The target is a PadR N-terminal domain-containing transcription regulator from Actinoplanes nipponensis: MPSVARITEPLLDVLEFLLKTDTSNMSAYGWMIAKDTGRSGPTVYGILDRLEQDCWIDSEWEQQEDPANNRPRRRMYRLTKRGRTEAFDLLSERRPHCVRKLIAAIQAGRQ

The starting design is a 63-residue minibinder: NELLRLLKKFKEVAKKLGGNEEFVSDFIKFLIDFKEILKQGDKDKTEQMVSDFYDMIEFYASQ

Modelled complex:
């Protein structure tokens, strides 16, 4: 768990993005996180490194079956079960309006 | 020479996209960050940022 001294707005932005992608059963990758949050790539990767070190996220290389795609594989990220719980708890405390909106969106999508 | 390869690819894609201002703006921001990572000599972050560039291209190509 990150210490209270390490809880920053960029960290909360990244966690919010990860929680949204998790509720959509999707993986995230660095560029989309940076694009959505408006944070620099280095800032996002530093946050992802810490989250992975603390076991809040797992990462894996994108499945690449044919080198004819001719591009580097993406590093894909997903919340772990621990990370989902911790991100939800932290965001519930620090950004409760965002969490309420996320819950409402999930409930509406299930209708 | 990673930088020169990315600049060549950027020019190619920008031509195909017809001067997309958002794409150009995103590339400029990326380039500033990429130059800084290159100065640090961080090979792992360099590889991640090259992958980011291709993600940027695919995002704008799918618009």
């Amino acid at each position: 768990m990150p210490s209270v001294a390490r809880i920053t707005e960029p960290l909360l932005d990244v966690l919010e993005f990860l929680l949204k992608t998790d509720t959509s059963n999707m993986s995230a990758y660095g560029w989309m996180i940076a694009k959505d949050t408006g944070r620099s790539g280095p800032t996002v990767y530093g946050i992802l490194d810490r989250l992975e070190q603390d076991c809040w996220i797992d990462s894996e290389w994108e499945q690449q079956e044919d080198p004819a795609n001719n591009r580097p594989r993406r590093r894909m990220y997903r919340l772990t079960k621990r990370g989902r719980t911790e991100a939800f708890d932290l965001l519930s405390e620090r950004r409760p309006h965002c969490v309420r909106k996320l819950i409402a969106a999930i409930q509406a999508g299930r209708q | 020479n990673e930088l020169l390869r990315l600049l060549k690819k950027f020019k190619e894609v920008a031509k195909k996209l017809g001067g997309n201002e958002e794409f150009v703006s995103d590339f400029i921001k990326f380039l500033i960050d990429f130059k800084e990572i290159l100065k640090q000599g961080d090979k792992d972050k360099t590889e991640q940022m090259v992958s980011d560039f291709y993600d940027m291209i695919e995002f704008y190509a799918s618009q």

The site combines target helix residues, including W31, K35, P42, Y45 and D49, with strand residues W61, R75 and Y77 and an arginine-rich loop running from R71 to R74. The binder meets it with helices 2 and 3. Every structure and outcome described here is computed rather than measured.

Each candidate is compared with the parent sequence, meaning the best design so far. Substitutions are always in the binder, and target residues are marked as such.

## Candidate 1

What does A14→S, in helix 1, do to binding?

Prediction: The modelled interaction stays about the same. Neither alanine nor the more polar serine makes lasting contact with the target, so the added hydroxyl has no partner there. The parent sequence keeps A14.

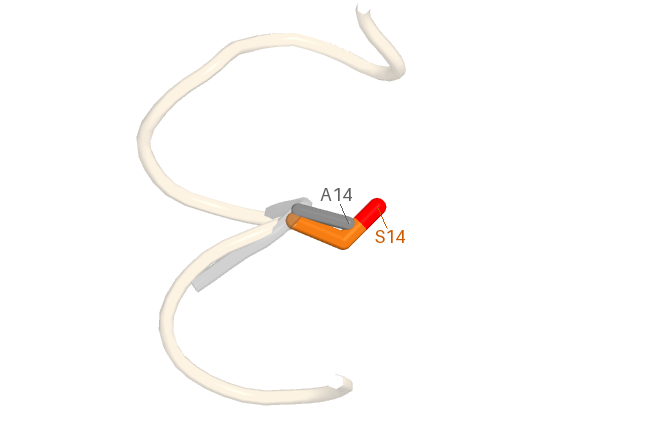
A14→S, with the old side chain gray and the new one orange; target residues, blue in close-ups, are too distant to appear here. Dashes in these pictures mark polar contacts in a single prediction; the text counts only contacts that most of the models share.

## Candidate 2

How does Y54→W, in helix 3, fare?

Prediction: Predicted affinity is essentially unchanged. Tyrosine lies against target R71 and P72, and tryptophan does the same. Either ring seems able to cover this part of the loop, with no reward for extra size. Y54 stays.

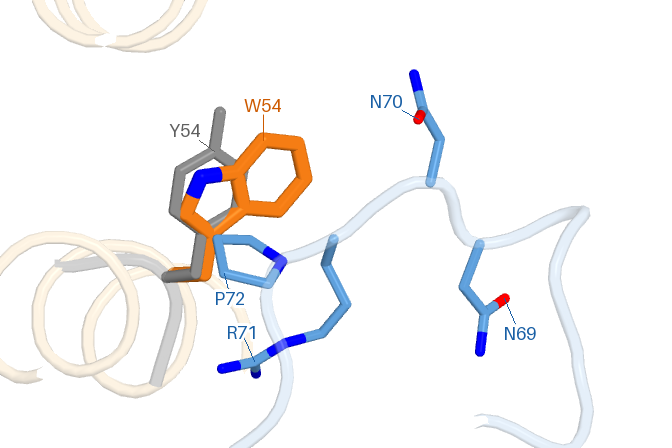
Y54→W beside target N69, N70, R71 and P72.

## Candidate 3

What follows from D33→I in helix 2?

Prediction: Predicted affinity decreases sharply. D33 rests against target P42 in the parent sequence, whereas the variant cannot be placed reliably on the target. A branched hydrocarbon may fit poorly where a small polar group sat, though there are no new contacts to confirm this. D33 is retained.

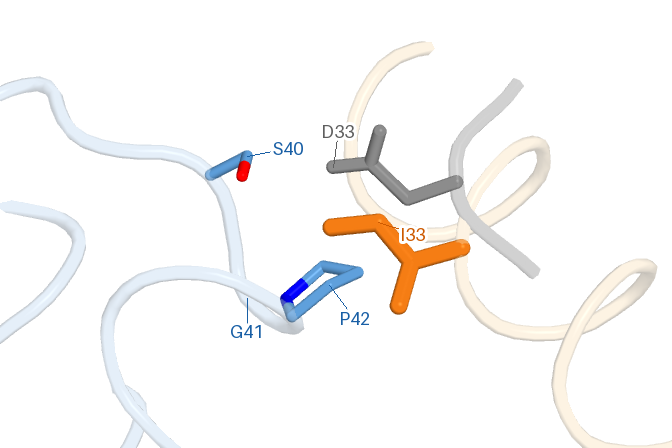
D33→I near target S40, G41 and P42.

## Candidate 4

What is the effect of K45→H + D52→A, both in helix 3?

Prediction: The pair is predicted to improve binding. K45 forms a salt bridge with target D49; histidine instead hydrogen-bonds to it and lies against both target D49 and Y45. D52 touches target W31 and Y45 and hydrogen-bonds to the latter, while alanine keeps only the tryptophan contact. Elsewhere, binder D33 reaches target S40 and binder E36 reaches target P42, although binder D42 comes near the like charge of target D49.

Removing a carboxylate from between aromatic rings may lower the cost of shedding water, and histidine may add useful packing, but their contributions cannot be separated. Both substitutions enter the parent sequence.

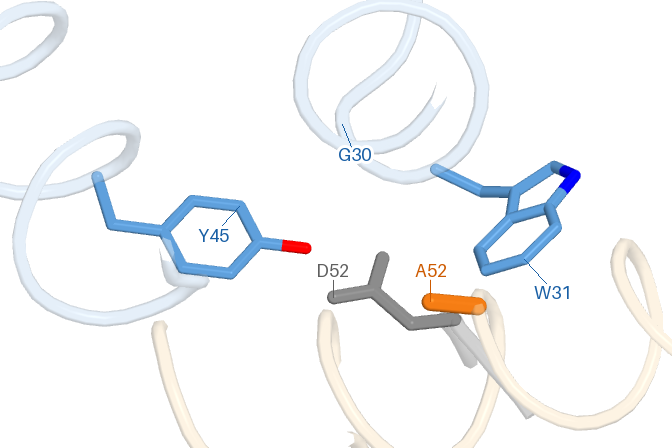
D52→A with target G30, W31 and Y45.

## Candidate 5

What happens with S51→D + Y54→P in helix 3?

Prediction: The modelled interaction gets much weaker, and no dependable bound arrangement emerges. In the parent sequence, S51 hydrogen-bonds to target R71 and to the backbone of target P72 and R73, while Y54 covers target R71 and P72. Aspartate could disturb that close fit, and proline could distort the helix. This pair alone cannot apportion the loss, and neither is kept.

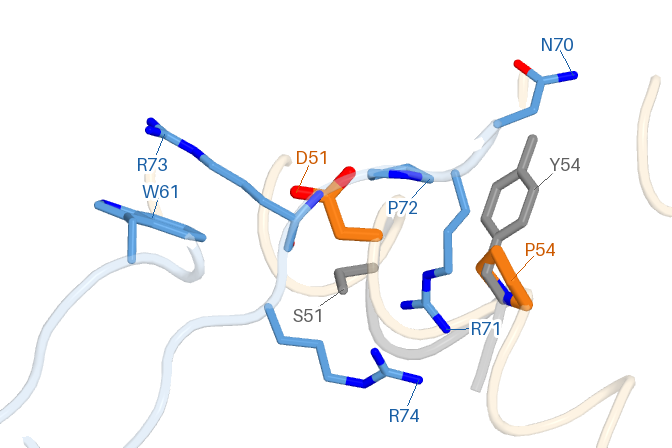
S51→D + Y54→P laid onto the parent's pose, with target W61 and N70 through R74.

## Candidate 6

What does Y54→P do alone?

Prediction: It is predicted to impair binding severely, again leaving the binder's placement uncertain. Proline is therefore sufficient for a large loss, and the effect of S51→D remains unknown. Since tryptophan is tolerated here, the likely causes are the missing aromatic surface against target R71 and P72 and proline's inability to donate a helical hydrogen bond. The parent sequence is unchanged.

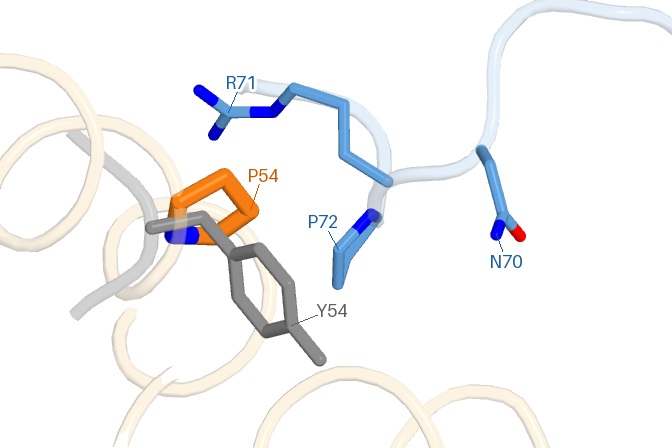
Y54→P superposed on the parent's pose, near target N70, R71 and P72.

## Candidate 7

How does the design respond to M49→V + M56→V in helix 3?

Prediction: Predicted affinity decreases greatly. M49 leans on target Y45 and M56 on target W31, but the double variant yields no trustworthy complex. Methionine is long and flexible enough to mould itself to an aromatic ring, whereas valine is shorter and less suited to a helix. Either difference could matter, at either position. Both methionines remain.

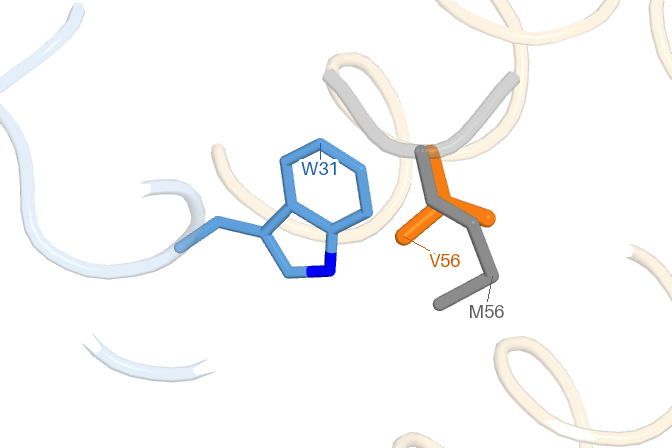
M56→V next to target W31.

## Candidate 8

What comes of E22→Q + Q48→F, in helices 2 and 3 respectively?

Prediction: The modelled interaction becomes far weaker, with no well-defined binding position. In the parent sequence, E22 forms a salt bridge with target K35. Q48 fits among target Y45, W61 and R75 and hydrogen-bonds to target Y77. One substitution removes a charge, and the other puts a bulky ring in place of a hydrogen-bonding group. Either could be responsible, and both are discarded.

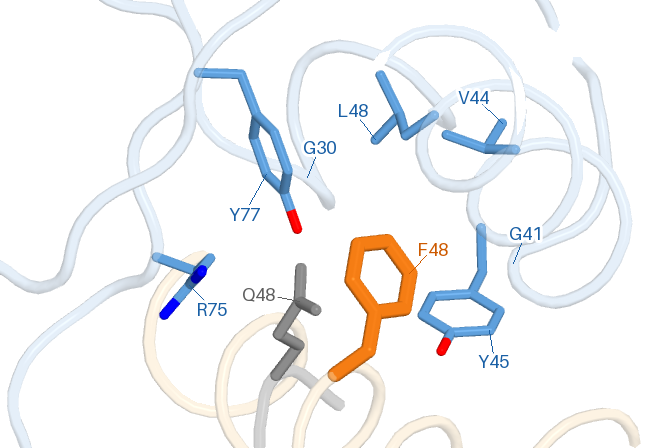
Q48→F amid target residues including Y45, R75 and Y77.

## Candidate 9

Where does D55→N + Y60→P, in helix 3, lead?

Prediction: These substitutions are predicted to impair binding. D55 forms salt bridges with target R71 and R74 and touches target Y29 and W31. Neutral asparagine still meets the arginines and hydrogen-bonds to the backbone of target P72, but the charge pairing is gone. Proline loses the hydrogen bond from Y60 to target K35.

The binder also shifts. Its E22 and D26 lose their salt bridges to target K35, though D26 now rests against that lysine, and its S51 loses a backbone hydrogen bond to target R71. New contacts from binder K29 to target W31 and R39 apparently do not compensate. Neither substitution can be singled out, and neither is kept.

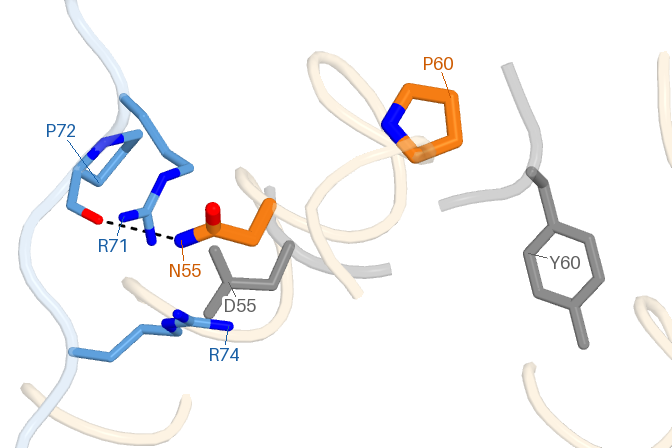
D55→N + Y60→P, with the old binder laid onto the new pose beside target R71, P72 and R74.

## Candidate 10

What does E2→M, at the start of helix 1, change?

Prediction: Predicted affinity increases. Neither glutamate nor methionine touches the target consistently, so the contacts do not explain the gain. M2 joins H45 and A52 in the parent sequence.

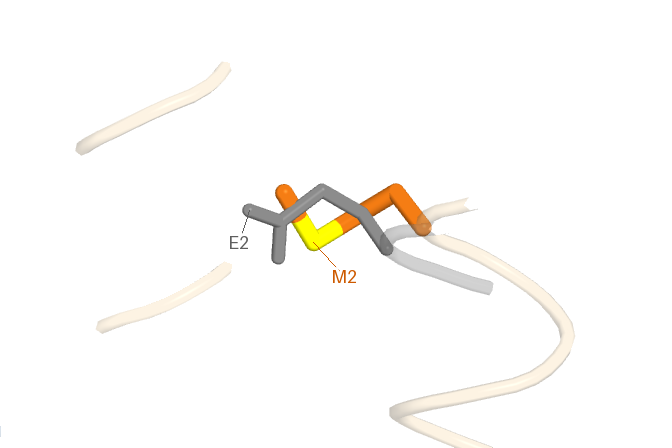
E2→M, with no target residue near enough to draw.

## Candidate 11

How does E36→N, in helix 2, compare with the parent sequence?

Prediction: The modelled interaction gets weaker. E36 lies against target P42, which the shorter asparagine only grazes. Binder Y60 gains contact with target W31, but that seems not to offset the lost reach or charge. E36 stays.

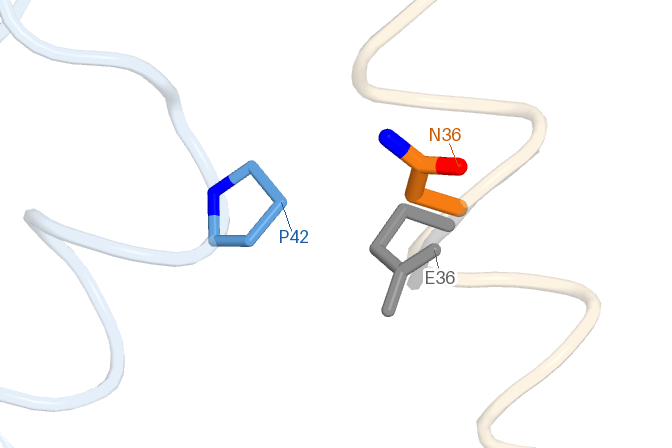
E36→N beside target P42.

## Candidate 12

What is the result of Q48→E in helix 3?

Prediction: The modelled interaction gets stronger. Glutamate preserves glutamine's contacts with target Y45 and R75 and its hydrogen bond to target Y77, while trading packing against target W61 for packing against that same Y77. The shape is nearly identical, and a negative charge plausibly suits the neighbouring arginine, although no salt bridge appears. E48 is carried forward.

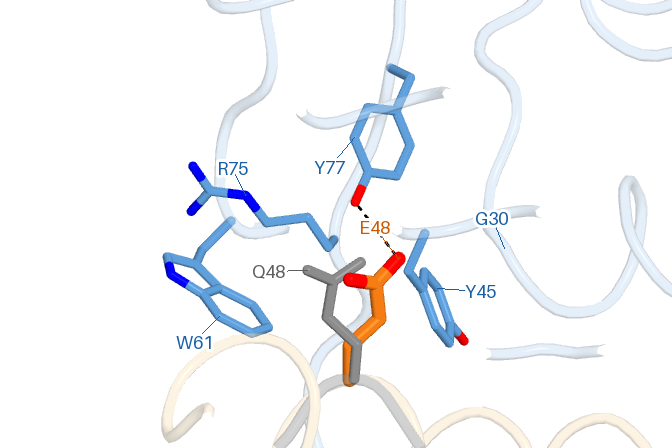
Q48→E among target G30, Y45, W61, R75 and Y77.

## Candidate 13

What happens when I37→L + M49→S alters helices 2 and 3 together?

Prediction: Predicted affinity holds roughly level. Leucine keeps isoleucine's contact with target P42 and also reaches target Y45, a ring that M49 rests on but serine hardly meets. Binder D33 loses its packing against target G41, as does binder E58 against target R71. Leucine may partly fill in for the missing methionine, but the pair does not prove it. The parent sequence stands.

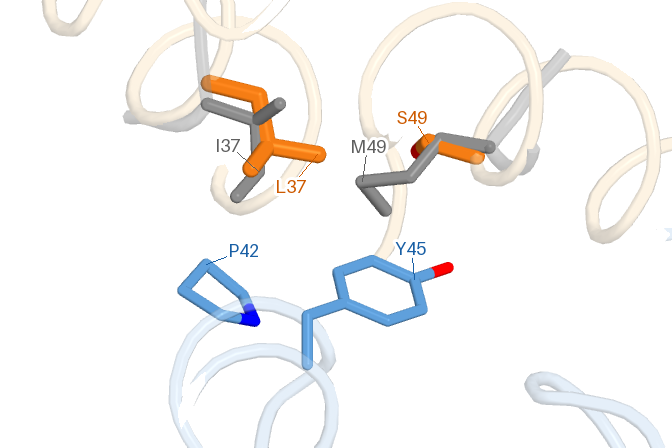
I37→L + M49→S with target P42 and Y45.

## Candidate 14

How does F23→L + F30→I, in helix 2, turn out?

Prediction: The pair is predicted to impair binding. Neither phenylalanine has a persistent target contact, nor does L23, while I30 touches target W31. Binder E48 gains contact with target W61, and binder S51 stops packing against target P72. The phenylalanines may support the binder's own fold, which smaller side chains could alter. Both substitutions are dropped.

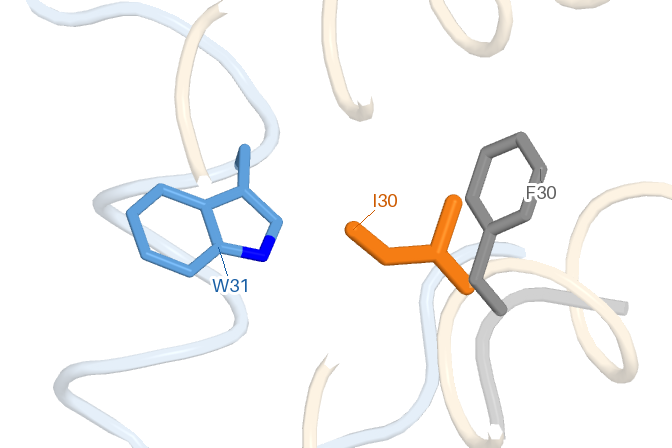
The F30→I substitution of this pair, near target W31.

## Candidate 15

What effect does D44→T + S51→A have in helix 3?

Prediction: The modelled interaction is about as strong as before. Threonine touches target W61 just as aspartate does. Alanine gives up serine's side-chain hydrogen bonds to the target loop, but retains the backbone hydrogen bond to target R71 and the contact with target P72, which binder V50 now also meets. The serine hydroxyl thus appears dispensable, at least in this combination. The parent sequence keeps D44 and S51.

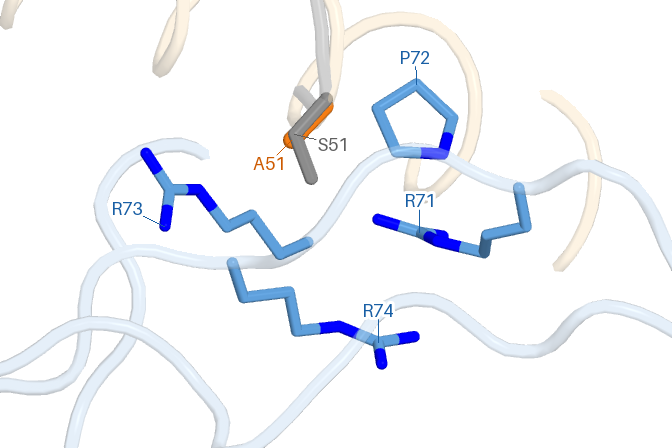
S51→A alongside target R71, P72, R73 and R74.

## Candidate 16

What does E48→D do in helix 3?

Prediction: Predicted affinity decreases. Aspartate still touches target Y45 and R75, and even forms a salt bridge with the arginine, but it loses glutamate's packing and hydrogen bond with target Y77. Binder D44 also parts from target W61, and binder S51 from target P72. Since both glutamine and glutamate reach target Y77, length seems to matter here as well as charge. E48 remains.

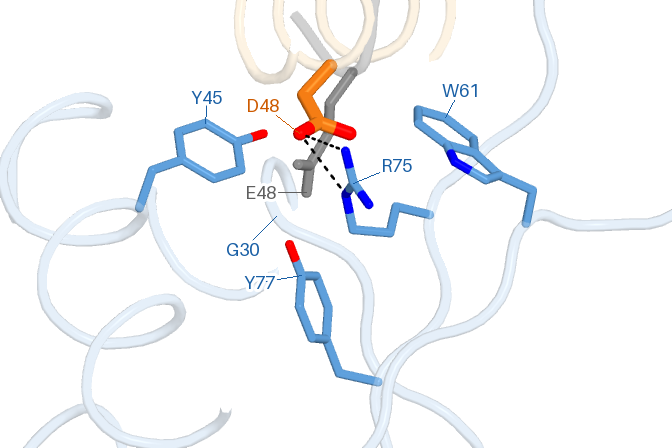
E48→D among target G30, Y45, W61, R75 and Y77.

## Candidate 17

How does F30→I, in helix 2, fare by itself?

Prediction: The modelled interaction gets weaker, so a loss occurs even without F23→L. Isoleucine again touches target W31, where phenylalanine has no lasting contact. Binder E48 picks up target W61 and binder V50 picks up target P72, while binder S51 loses its hydrogen bond to that proline's backbone. Both candidates containing I30 disturb S51, which suggests that F30 helps position the binding helices. F30 is retained.

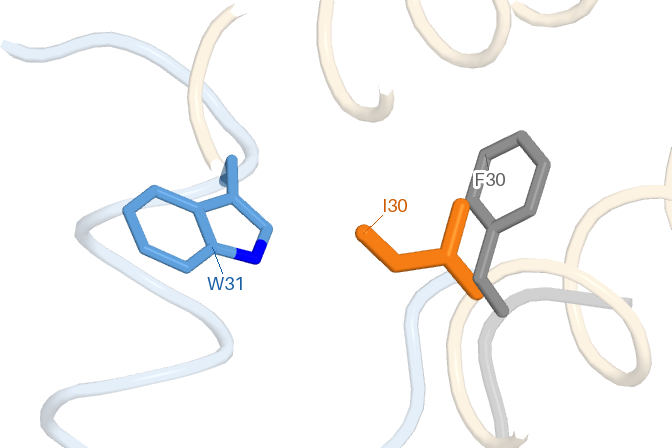
F30→I alone, beside target W31.

## What the predictions favor

The best design is candidate 12, which carries E2→M + K45→H + Q48→E + D52→A: NMLLRLLKKFKEVAKKLGGNEEFVSDFIKFLIDFKEILKQGDKDHTEEMVSAFYDMIEFYASQ

Its predicted binding is far better than that of the starting design, and its interface is modelled with confidence.

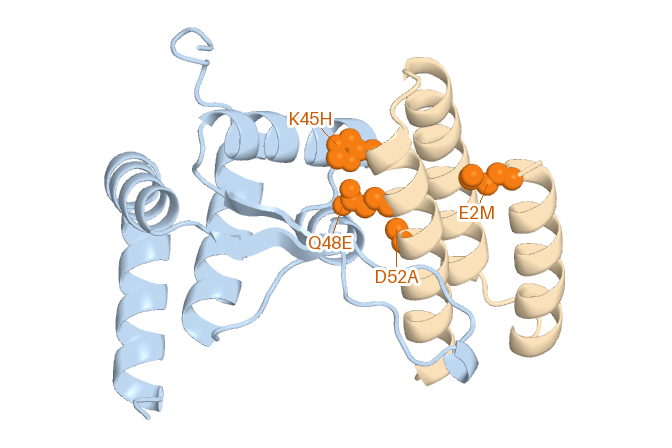
The whole final complex, with the target pale blue, the binder pale orange and the side chains that differ from the start as orange spheres.

Binder helix 3 carries most of the interface. At position 48, the predictions favor glutamate, an acid long enough to hydrogen-bond to target Y77 while lying beside target R75. They also favor H45, against target Y45 and D49, combined with a small, uncharged A52 against target W31. Methionines at 49 and 56 cover the same aromatic patch, although S49 is tolerated alongside L37.

Along the target's arginine-rich loop, the favored design has a small residue at 51, an aromatic ring at 54, and acids at 55 and 58 paired with target R71 and R74. On binder helix 2, the predictions prefer aspartate at 33 and glutamate at 36, with an aliphatic residue at 37, all around target P42. Binder D26 and Y60 engage target K35. Away from the interface, M2 is favored for reasons the contacts leave open.

The predictions disfavor proline at 54, isoleucine at 30 or 33, asparagine at 36 and aspartate at 48. They also disfavor the pairs M49→V + M56→V, E22→Q + Q48→F and D55→N + Y60→P. As I30 and D48 illustrate, a new contact or salt bridge need not raise predicted affinity when existing interactions are lost along the way.